A surface made largely of loops poses an awkward chemical problem: exposed backbone groups that need hydrogen bonds lie right beside greasy side chains that need cover. Here that surface belongs to a ferredoxin domain oxidoreductase from Sphingomonadaceae, and the binder is an antibody Fv. All structures and binding changes are computed predictions, not lab measurements.

The target: MVSIESEVAIITADLEVVLGGTDHNLSWSSAHSLVAVMLQADLTPPFSCLVGKCGACLCTLVEGQVSMDHNEVLDDGDIAEGYVLGCQAKPLTPNVKITFD

The starting antibody: VH: EVQLVESGGGLVQPGGSLRLSCAASGFTYSNYLSHWVRQAPGKGLEWVAYIVTKKGITDYADSVKGRFTISADTSKNTAYLQMNSLRAEDTAVYYCSRAAPSDNKDDESDYWGQGTLVTVSS VL: DIQMTQSPSSLSASVGDRVTITCRASQAIYEALAWYQQKPGKAPKLLIYAADYLQSGVPSRFSGSGSGTDFTLTISSLQPEDFATYYCQSNYDGGTFGQGTKVEIK

This is the structural model for those sequences.
């Protein structure tokens, strides 16, 4: 037995997500992307490639912080303005608000 | 009552230009991915281009790069395909399509227009 | 451009048959794969997105599987309305379609 792998800690956030003018309150585990948790909740968020290349899953972070596993679309200015790729996003803070509007 | 309607097709000579429009109604989202897909008579589907509207992210099939330009006017809920330097092999029915996000899984979220015919012929 | 190769190009089947159509990408596209059905004179209809998610309104006899480069569309019990041409599409880099698979009545 020669190695120990660290796992990234699982964070669970209270998510408020606005889609089509309606607020949805979901529990969001960092084991799942924003798009995945919305699909599990019977919402249909926008997406296409699911790998951070096309930008179809673009949304705006209103409160809290998220990470993105992969991002070929958003530059530092975009991120500073609050843009997020929903197919790649994971929560970093216990409260997150996101709008697709 | 969500609809996509293509227009702007017609007969044009080689080297000519056309501008296709894809007018959408019943959509409320400003950021969306819109595709143009074409189908030559008796042939399969060929992807042409897409745009993601909020950041203006575009991509094109190799066969149309440099000749076609996709754009969108989100205030008019309309996507466009400007086609220049047209060739006989561009003859096809051109479809637009768009995803519509939904808060109800039972709602349809994939929409296609009826298609508009472009014929490039002498 | 990514090449998408479908197999077979056509097949004949009877109502009630299990039908399997495969699609191979020229490079890894992970789960960025959609399946469409098209009938003559009609626009395509999305069946499966993200390799294995069923689109709203699509019967559960349709299913998708695979990841990476090899993908499969399965119709578990073919119905009369399923005779059509089926296309895979990569959503990974652009939107390339496969050449299509025509499913005909035997």
């Amino acid at each position: 037995m020669v190695s120990i792998e660290s796992e990234v800690a699982i964070i669970t956030a209270d998510l408020e997500v606005v889609l089509g003018g309606t607020d949805h309150n979901l529990s969001w585990s960092s084991a799942h992307s924003l798009v995945a948790v919305m699909l599990q909740a019977d919402l249909t968020p926008p997406f296409s490639c699911l790998v951070g290349k096309c930008g179809a899953c673009l949304c705006t972070l209103v409160e809290g912080q998220v990470s993105m596993d992969h991002n070929e679309v958003l530059d530092d200015g975009d991120i500073a303005e609050g843009y997020v790729l929903g197919c790649q996003a994971k929560p970093l803070t216990p409260n997150v608000k996101i709008t697709f509007d | 009552e969500v609809q996509l309607v293509e227009s702007g097709g017609g007969l044009v000579q080689p080297g000519g230009s056309l501008r296709l429009s894809c007018a959408a109604s019943g959509f409320t989202y400003s950021n969306y991915l819109s595709h143009w897909v074409r189908q030559a008579p008796g042939k399969g589907l060929e992807w042409v281009a897409y745009i993601v509207t909020k950041k203006g992210i575009t991509d094109y099939a190799d066969s149309v790069k440099g000749r076609f330009t996709i754009s969108a006017d989100t205030s008019k809920n309309t996507a466009y395909l400007q086609m220049n330097s047209l060739r006989a092999e561009d003859t096809a029915v051109y479809y637009c399509s768009r995803a519509a996000p939904s808060d109800n899984k039972d709602d349809e979220s994939d929409y296609w227009g009826q298609g508009t015919l472009v014929t490039v012929s002498s | 451009d990514i090449q998408m190769t479908q197999s077979p190009s056509s097949l004949s089947a009877s109502v009630g048959d299990r039908v399997t159509i495969t699609c191979r990408a020229s490079q890894a596209i992970y789960e960025a794969l959609a399946w469409y059905q098209q009938k003559p004179g009609k626009a395509p209809k999305l069946l499966i997105y993200a390799a294995d998610y069923l689109q709203s309104g699509v019967p559960s006899r349709f299913s998708g599987s695979g990841s990476g480069t090899d993908f499969t569309l399965t119709i578990s019990s073919l119905q009369p309305e399923d005779f059509a041409t089926y296309y895979c599409q990569s959503n990974y880099d652009g939107g390339t379609f496969g050449q299509g698979t025509k499913v005909e009545i035997k």

Numbering runs sequentially along each chain. Antibody residues carry a VH or VL label, and unlabelled residues belong to the target.

## Trial 1: VH K54I and K55Y

Do VH K54I and K55Y make the antibody stickier? No, it is predicted to be far less sticky. In CDR-H2, VH Lys54 lies against Leu58 and Tyr83, while VH Lys55 forms a salt bridge with Asp78. The variant has no reliable pose. Losing the positive charges may be responsible, and the lysines stay.

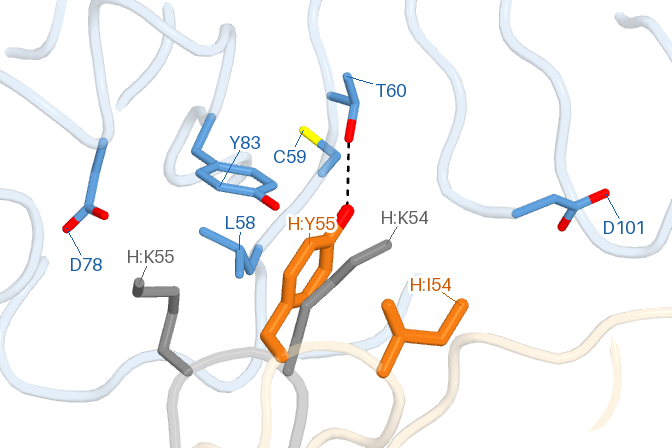
VH K54I and K55Y near Leu58, Asp78 and Tyr83, with old side chains gray, new ones orange and target residues blue. Dashes in these pictures mark polar contacts in a single prediction; a bond that most other predictions lack is treated as absent in the text.

## Trial 2: VH V52T, VH A99W and VL E31D

Is the variant with VH V52T, VH A99W and VL E31D a tighter or looser binder? Tighter, by prediction. In CDR-H2, VH Val52 only rests on Gly55 and Ala56, whereas threonine, similar in shape but carrying a hydroxyl, hydrogen-bonds to the Cys54 backbone. In CDR-H3, VH Trp99 reaches what alanine could not, covering Thr44 and Phe47 and bonding to the Pro45 backbone. VL Asp31 just brushes Leu50. The three share the credit and enter the working design.

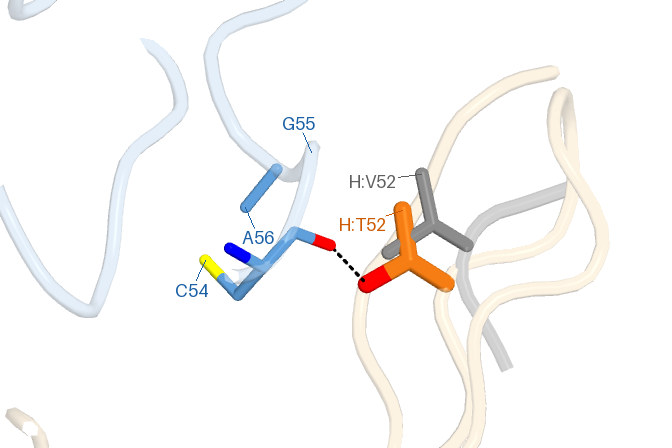
VH V52T beside Cys54, Gly55 and Ala56.

## Trial 3: VH Y29L, VH S102D and VL Y92N

Does binding get better or worse with VH Y29L, VH S102D and VL Y92N? Much worse, the prediction says. VH Tyr29 in CDR-H1 touches Leu19 and Gly20, VH Ser102 in CDR-H3 pairs backbones with Thr44, and VL Tyr92 in CDR-L3 covers Val51 and Lys53. With no trustworthy pose for the variant, the blame cannot be divided.

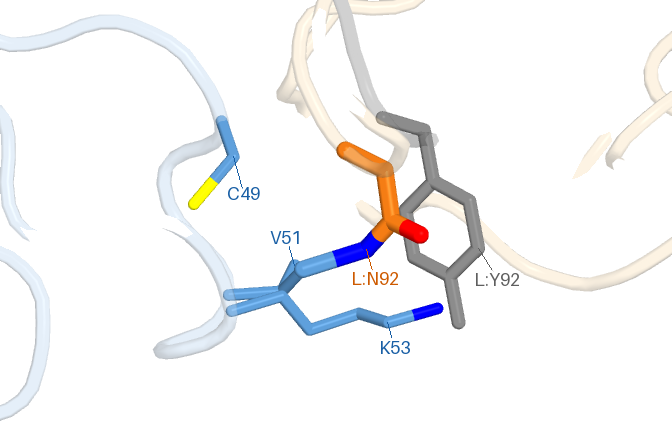
VL Y92N near Cys49, Val51 and Lys53.

## Trial 4: VH L33S and VL Y49L

How do VH L33S and VL Y49L affect binding? Predicted binding is about unchanged. Serine gives up the hold of VH Leu33, in CDR-H1, on Cys54 and Ala56, while leucine replaces the framework tyrosine against Phe47. New backbone hydrogen bonds from VH Asn31 may offset the losses. Neither mutation is kept.

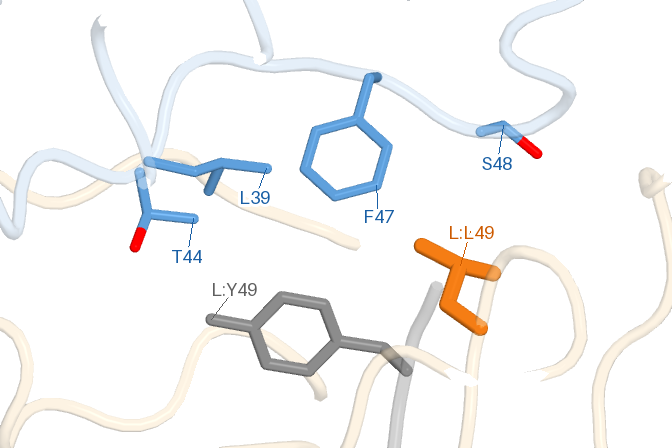
VL Y49L near Leu39 and Phe47.

## Trial 5: VH W99P and VL D31S

Any benefit from VH W99P and VL D31S? None, they are a predicted liability. Proline lacks tryptophan's reach and its NH donor, and the contacts with Thr44, Pro45 and Phe47 vanish. The VL mutation loses only a faint touch on Leu50, so the missing tryptophan is the likelier cause.

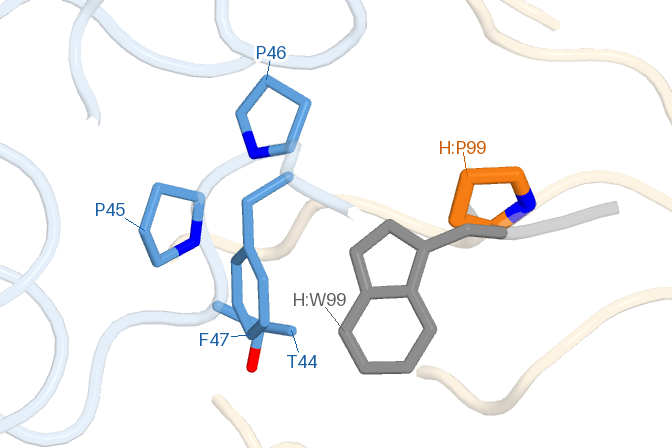
VH W99P beside Thr44, Pro45, Pro46 and Phe47.

## Trial 6: VH K54I and VL Y49D

Do VH K54I and VL Y49D improve the grip? No, the predicted grip is far weaker. VH Ile54 keeps Leu58 but loses Tyr83. VL Asp49 still meets Phe47, though a carboxylate is a poor partner for that nonpolar ring. Both trials containing VH K54I fare badly, but neither isolates it.

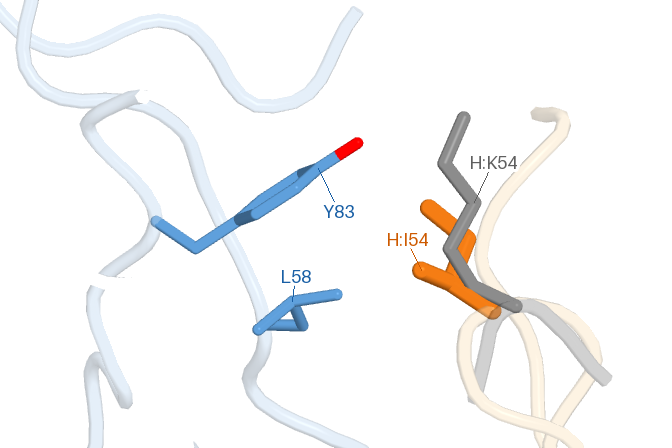
VH K54I beside Leu58 and Tyr83.

## Trial 7: VH Y29W, K55N and P101M

Do VH Y29W, K55N and P101M tighten or loosen binding? They are predicted to loosen it greatly, leaving no dependable pose. The mutations enlarge the ring beside Leu19, remove the charge facing Asp78, and replace the rigid CDR-H3 proline lying on Pro45 and Pro46. Any of these could matter.

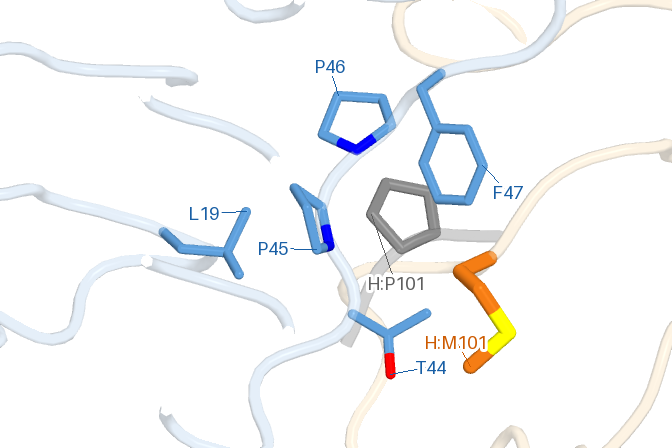
VH P101M, laid onto the earlier design's pose, near Pro45 and Pro46.

## Trial 8: VH P101L and VL Y53F

Is binding better or worse with VH P101L and VL Y53F? It is expected to be worse. VH Leu101 keeps Pro45 and Pro46 and adds Leu19, which VH Tyr29 releases. In CDR-L2, phenylalanine covers Leu39 as tyrosine does. The contacts hardly explain the drop, though proline may help hold its loop in shape.

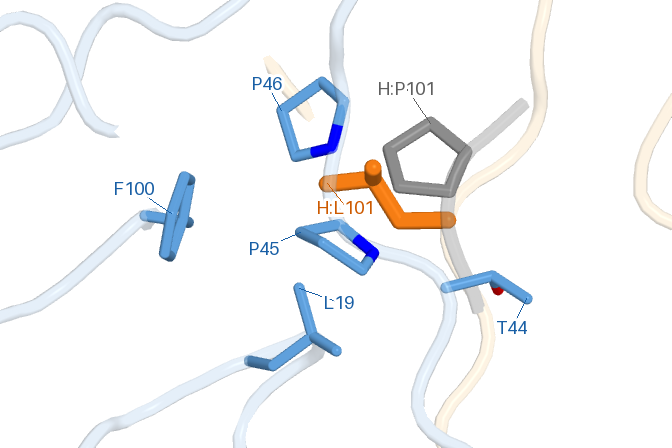
VH P101L near Leu19, Pro45 and Pro46.

## Trial 9: VH I57V and VL D52I

What do VH I57V and VL D52I do to affinity? Predicted affinity increases, and both join the working design. The smaller valine in CDR-H2 touches Cys54 and Val73 just as isoleucine does, and VL position 52 in CDR-L2 has no lasting contact before or after. The contacts leave this gain unexplained.

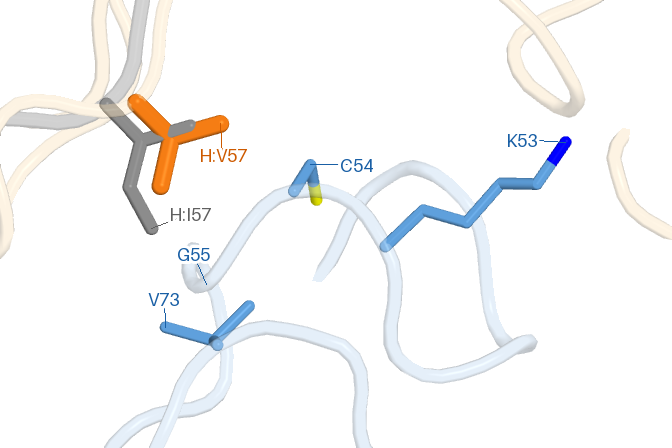
VH I57V beside Cys54 and Val73.

## Trial 10: VH N31I, T52V and D103S

Is anything gained from VH N31I, T52V and D103S? No, predicted binding suffers. In CDR-H1, VH Asn31 hydrogen-bonds to the backbone of Gly55 and Ala56, and VH Thr52 to that of Cys54. Their nonpolar replacements still pack but lose those bonds, a plausible cost. In CDR-H3, VH Ser103 keeps aspartate's bond to His24 and trades Thr22 for the Leu19 backbone.

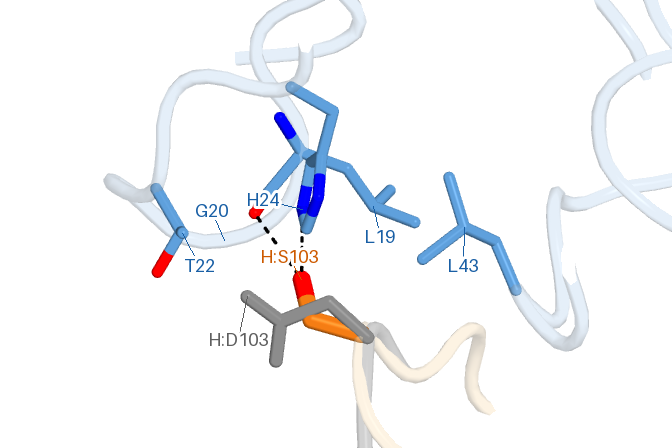
VH D103S near Leu19, Thr22 and His24.

## Trial 11: VH L33F, VL Y30F and VL Y53L

Do VH L33F, VL Y30F and VL Y53L add stickiness? No, predicted binding falls steeply, and no convincing pose emerges. The original residues cover Cys54 and Ala56, Val51, and Leu39, respectively. All the replacements are hydrophobic, so shape may be the problem, perhaps crowding by VH Phe33.

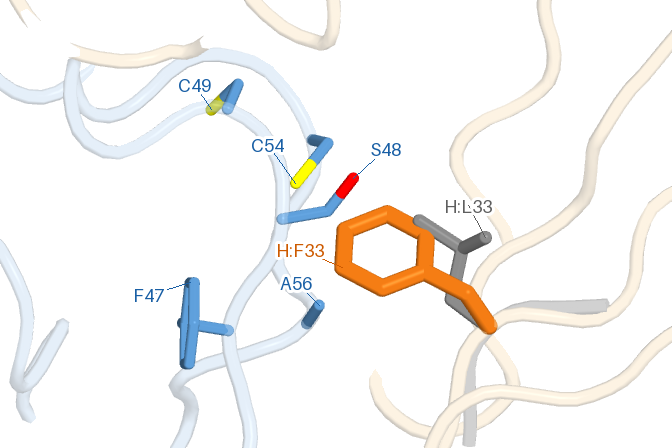
VH L33F, laid onto the earlier design's pose, near Phe47, Cys54 and Ala56.

## Trial 12: VH Y29N and VL Y30E

Is binding tighter or looser with VH Y29N and VL Y30E? Tighter in the model, and both are carried forward. VH Asn29 gives up tyrosine's contacts with Leu19 and Gly20, while VL Glu30 in CDR-L1 still touches Val51. Elsewhere, VH Trp99 slips off Thr44, which gains hydrogen bonds from VH Ser102 and VH Ser109. That rearrangement may explain the improvement.

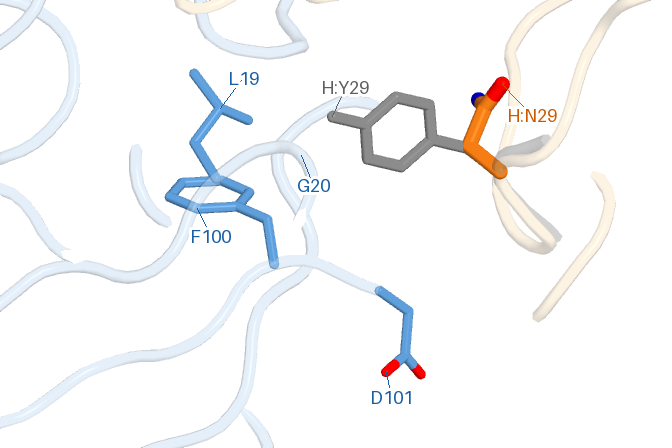
VH Y29N near Leu19 and Gly20.

## Trial 13: VH Y50W and VL N91W

Which way do VH Y50W and VL N91W shift affinity? Downward, by prediction. In CDR-H2, VH Trp50 keeps tyrosine's contact with Cys54. In CDR-L3, VL Trp91 retains asparagine's contact with Ser48, adds a backbone hydrogen bond there and reaches Phe47. However, VH Trp99 loses Phe47 and VH Leu33 loses Cys54, suggesting that the big rings displace their neighbours.

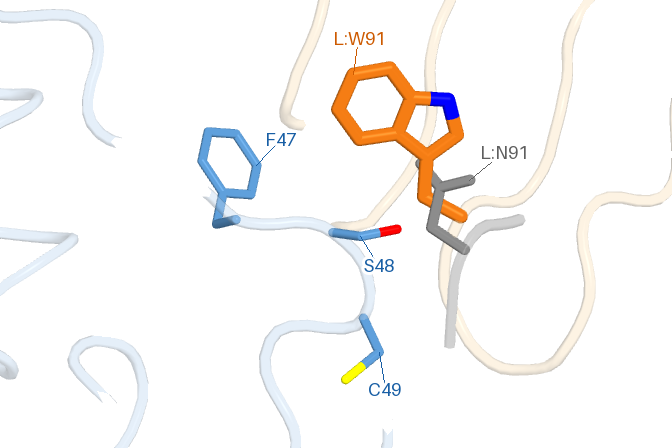
VL N91W beside Phe47, Ser48 and Cys49.

## Trial 14: VH S102G and VL Y53D

What is the effect of VH S102G and VL Y53D? Predicted binding decreases. Glycine preserves the backbone bonds to Thr44, but VH Asp103 and VH Ser109 lose their bonds to His24 and Thr44, perhaps because the loop loosens. VL Asp53, short and charged, only grazes the Leu39 that tyrosine covers.

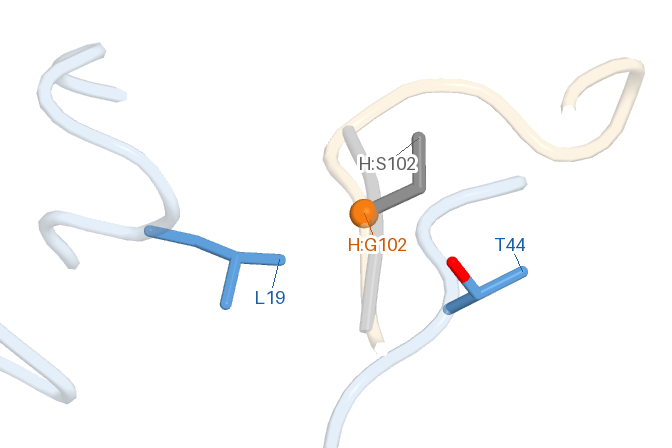
VH S102G near Leu19 and Thr44.

## Trial 15: VH Y50V and S102Q

Do VH Y50V and S102Q help? No, they are a large predicted liability. VH Val50 no longer reaches Cys54, and VH Leu33 loses it too. VH Gln102 keeps only part of the bonding to Thr44, while VH Asp103 and VH Ser109 again lose hydrogen bonds. Either site could drive the decline.

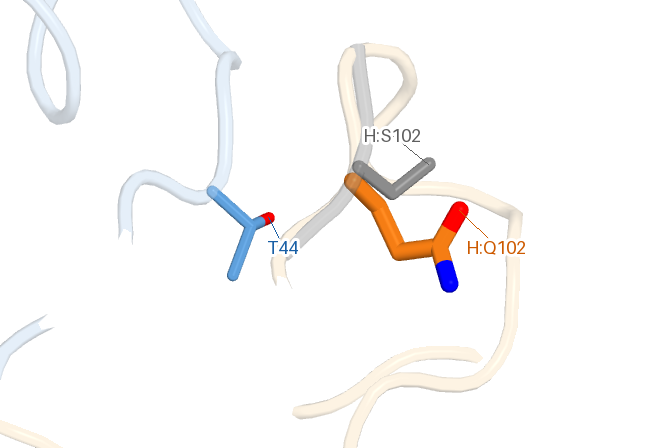
VH S102Q beside Thr44.

## Trial 16: VL D31E and N91I

Is the antibody stickier with VL D31E and N91I? No, less sticky by prediction. In CDR-L1, glutamate skims Leu50 as aspartate does, and in CDR-L3, isoleucine touches Ser48 as asparagine does. These unchanged contacts offer no explanation.

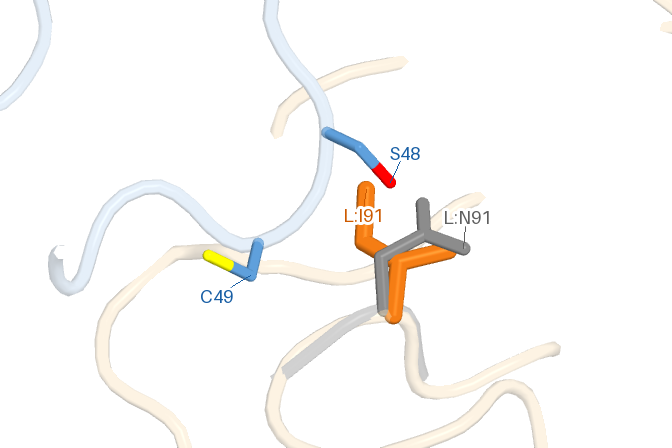
VL N91I beside Ser48 and Cys49.

## Trial 17: VH N31T and S102I

Do VH N31T and S102I give a tighter or looser complex? The modelled binding is looser. VH Thr31 keeps Leu58 but misses asparagine's bonds to Gly55 and Ala56, so polarity alone seems insufficient. VH Ile102 scarcely meets Thr44, and VH Trp99 and VH Ser109 also lose hydrogen bonds. Branched isoleucine may distort the loop.

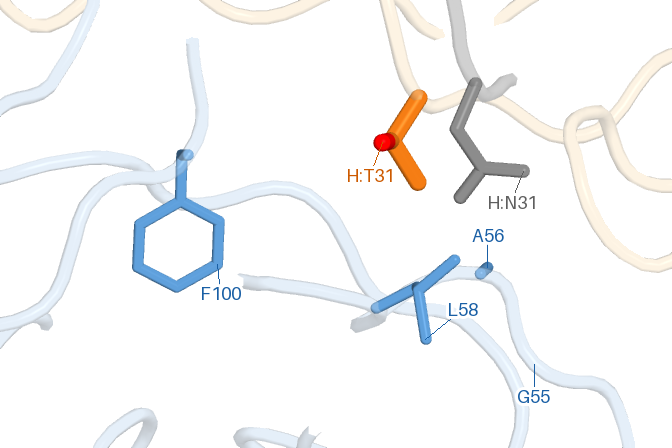
VH N31T near Gly55, Ala56 and Leu58.

## Trial 18: VL A32L and Y49F

Does binding improve or worsen with VL A32L and Y49F? It is predicted to worsen sharply. In CDR-L1, leucine adds Leu50 to alanine's contact with Cys49, while in the framework, phenylalanine keeps tyrosine's contacts with Leu39 and Phe47. No lost contact explains this, though leucine may be too bulky.

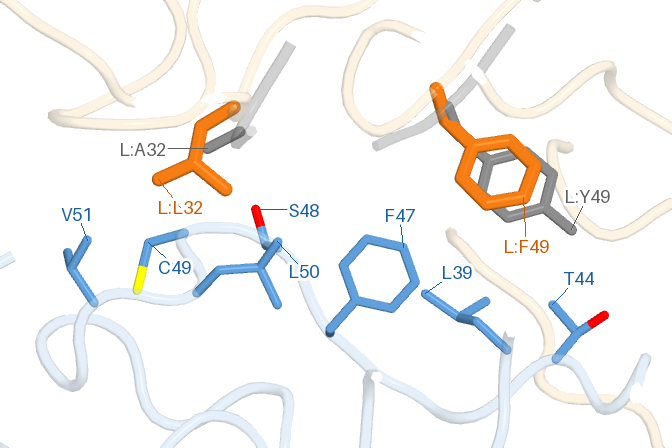
VL A32L and Y49F near Leu39, Phe47, Cys49 and Leu50.

## What this target wants

The best design comes from trial 12 and is predicted to bind far better than the start. It carries VH Y29N, V52T, I57V and A99W, with VL Y30E, E31D and D52I.

Its sequence: VH: EVQLVESGGGLVQPGGSLRLSCAASGFTNSNYLSHWVRQAPGKGLEWVAYITTKKGVTDYADSVKGRFTISADTSKNTAYLQMNSLRAEDTAVYYCSRWAPSDNKDDESDYWGQGTLVTVSS VL: DIQMTQSPSSLSASVGDRVTITCRASQAIEDALAWYQQKPGKAPKLLIYAAIYLQSGVPSRFSGSGSGTDFTLTISSLQPEDFATYYCQSNYDGGTFGQGTKVEIK

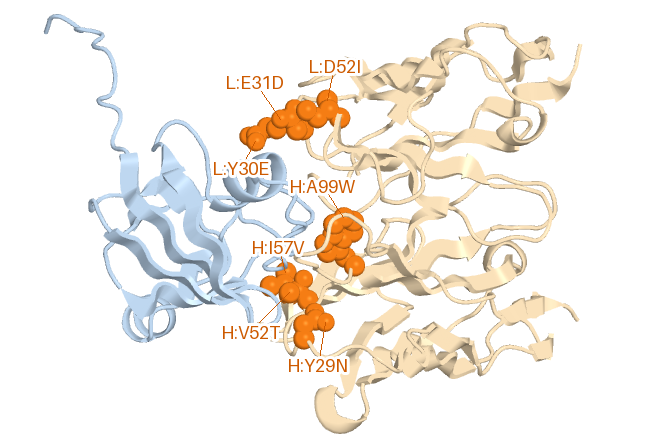
The final complex, with the target pale blue, the antibody pale orange and side chains that differ from the start as orange spheres.

Since mutations always arrive in groups, individual preferences are inferences. The predictions favor side chains that can hydrogen-bond to exposed backbone: VH Asn31 and VH Thr52 along Cys54 to Ala56, and VH Trp99 bonding to Pro45 while covering Phe47. They also favor VH Pro101 and VH Ser102 along Thr44 to Pro46, with VH Ser109 bonding to Thr44 and VH Asp103 to Thr22 and His24.

Around these, the favored design keeps VH Lys54 against Tyr83, positive VH Lys55 opposite Asp78, and aromatic cover from VH Tyr50 on Cys54, VL Tyr49 on Phe47, VL Tyr53 on Leu39 and VL Tyr92 on Val51. The predictions argue against trading hydrogen bonds for grease, putting aspartate against Leu39 or Phe47, and adding bulk at VL Ala32, VL Asn91 or VH Leu33.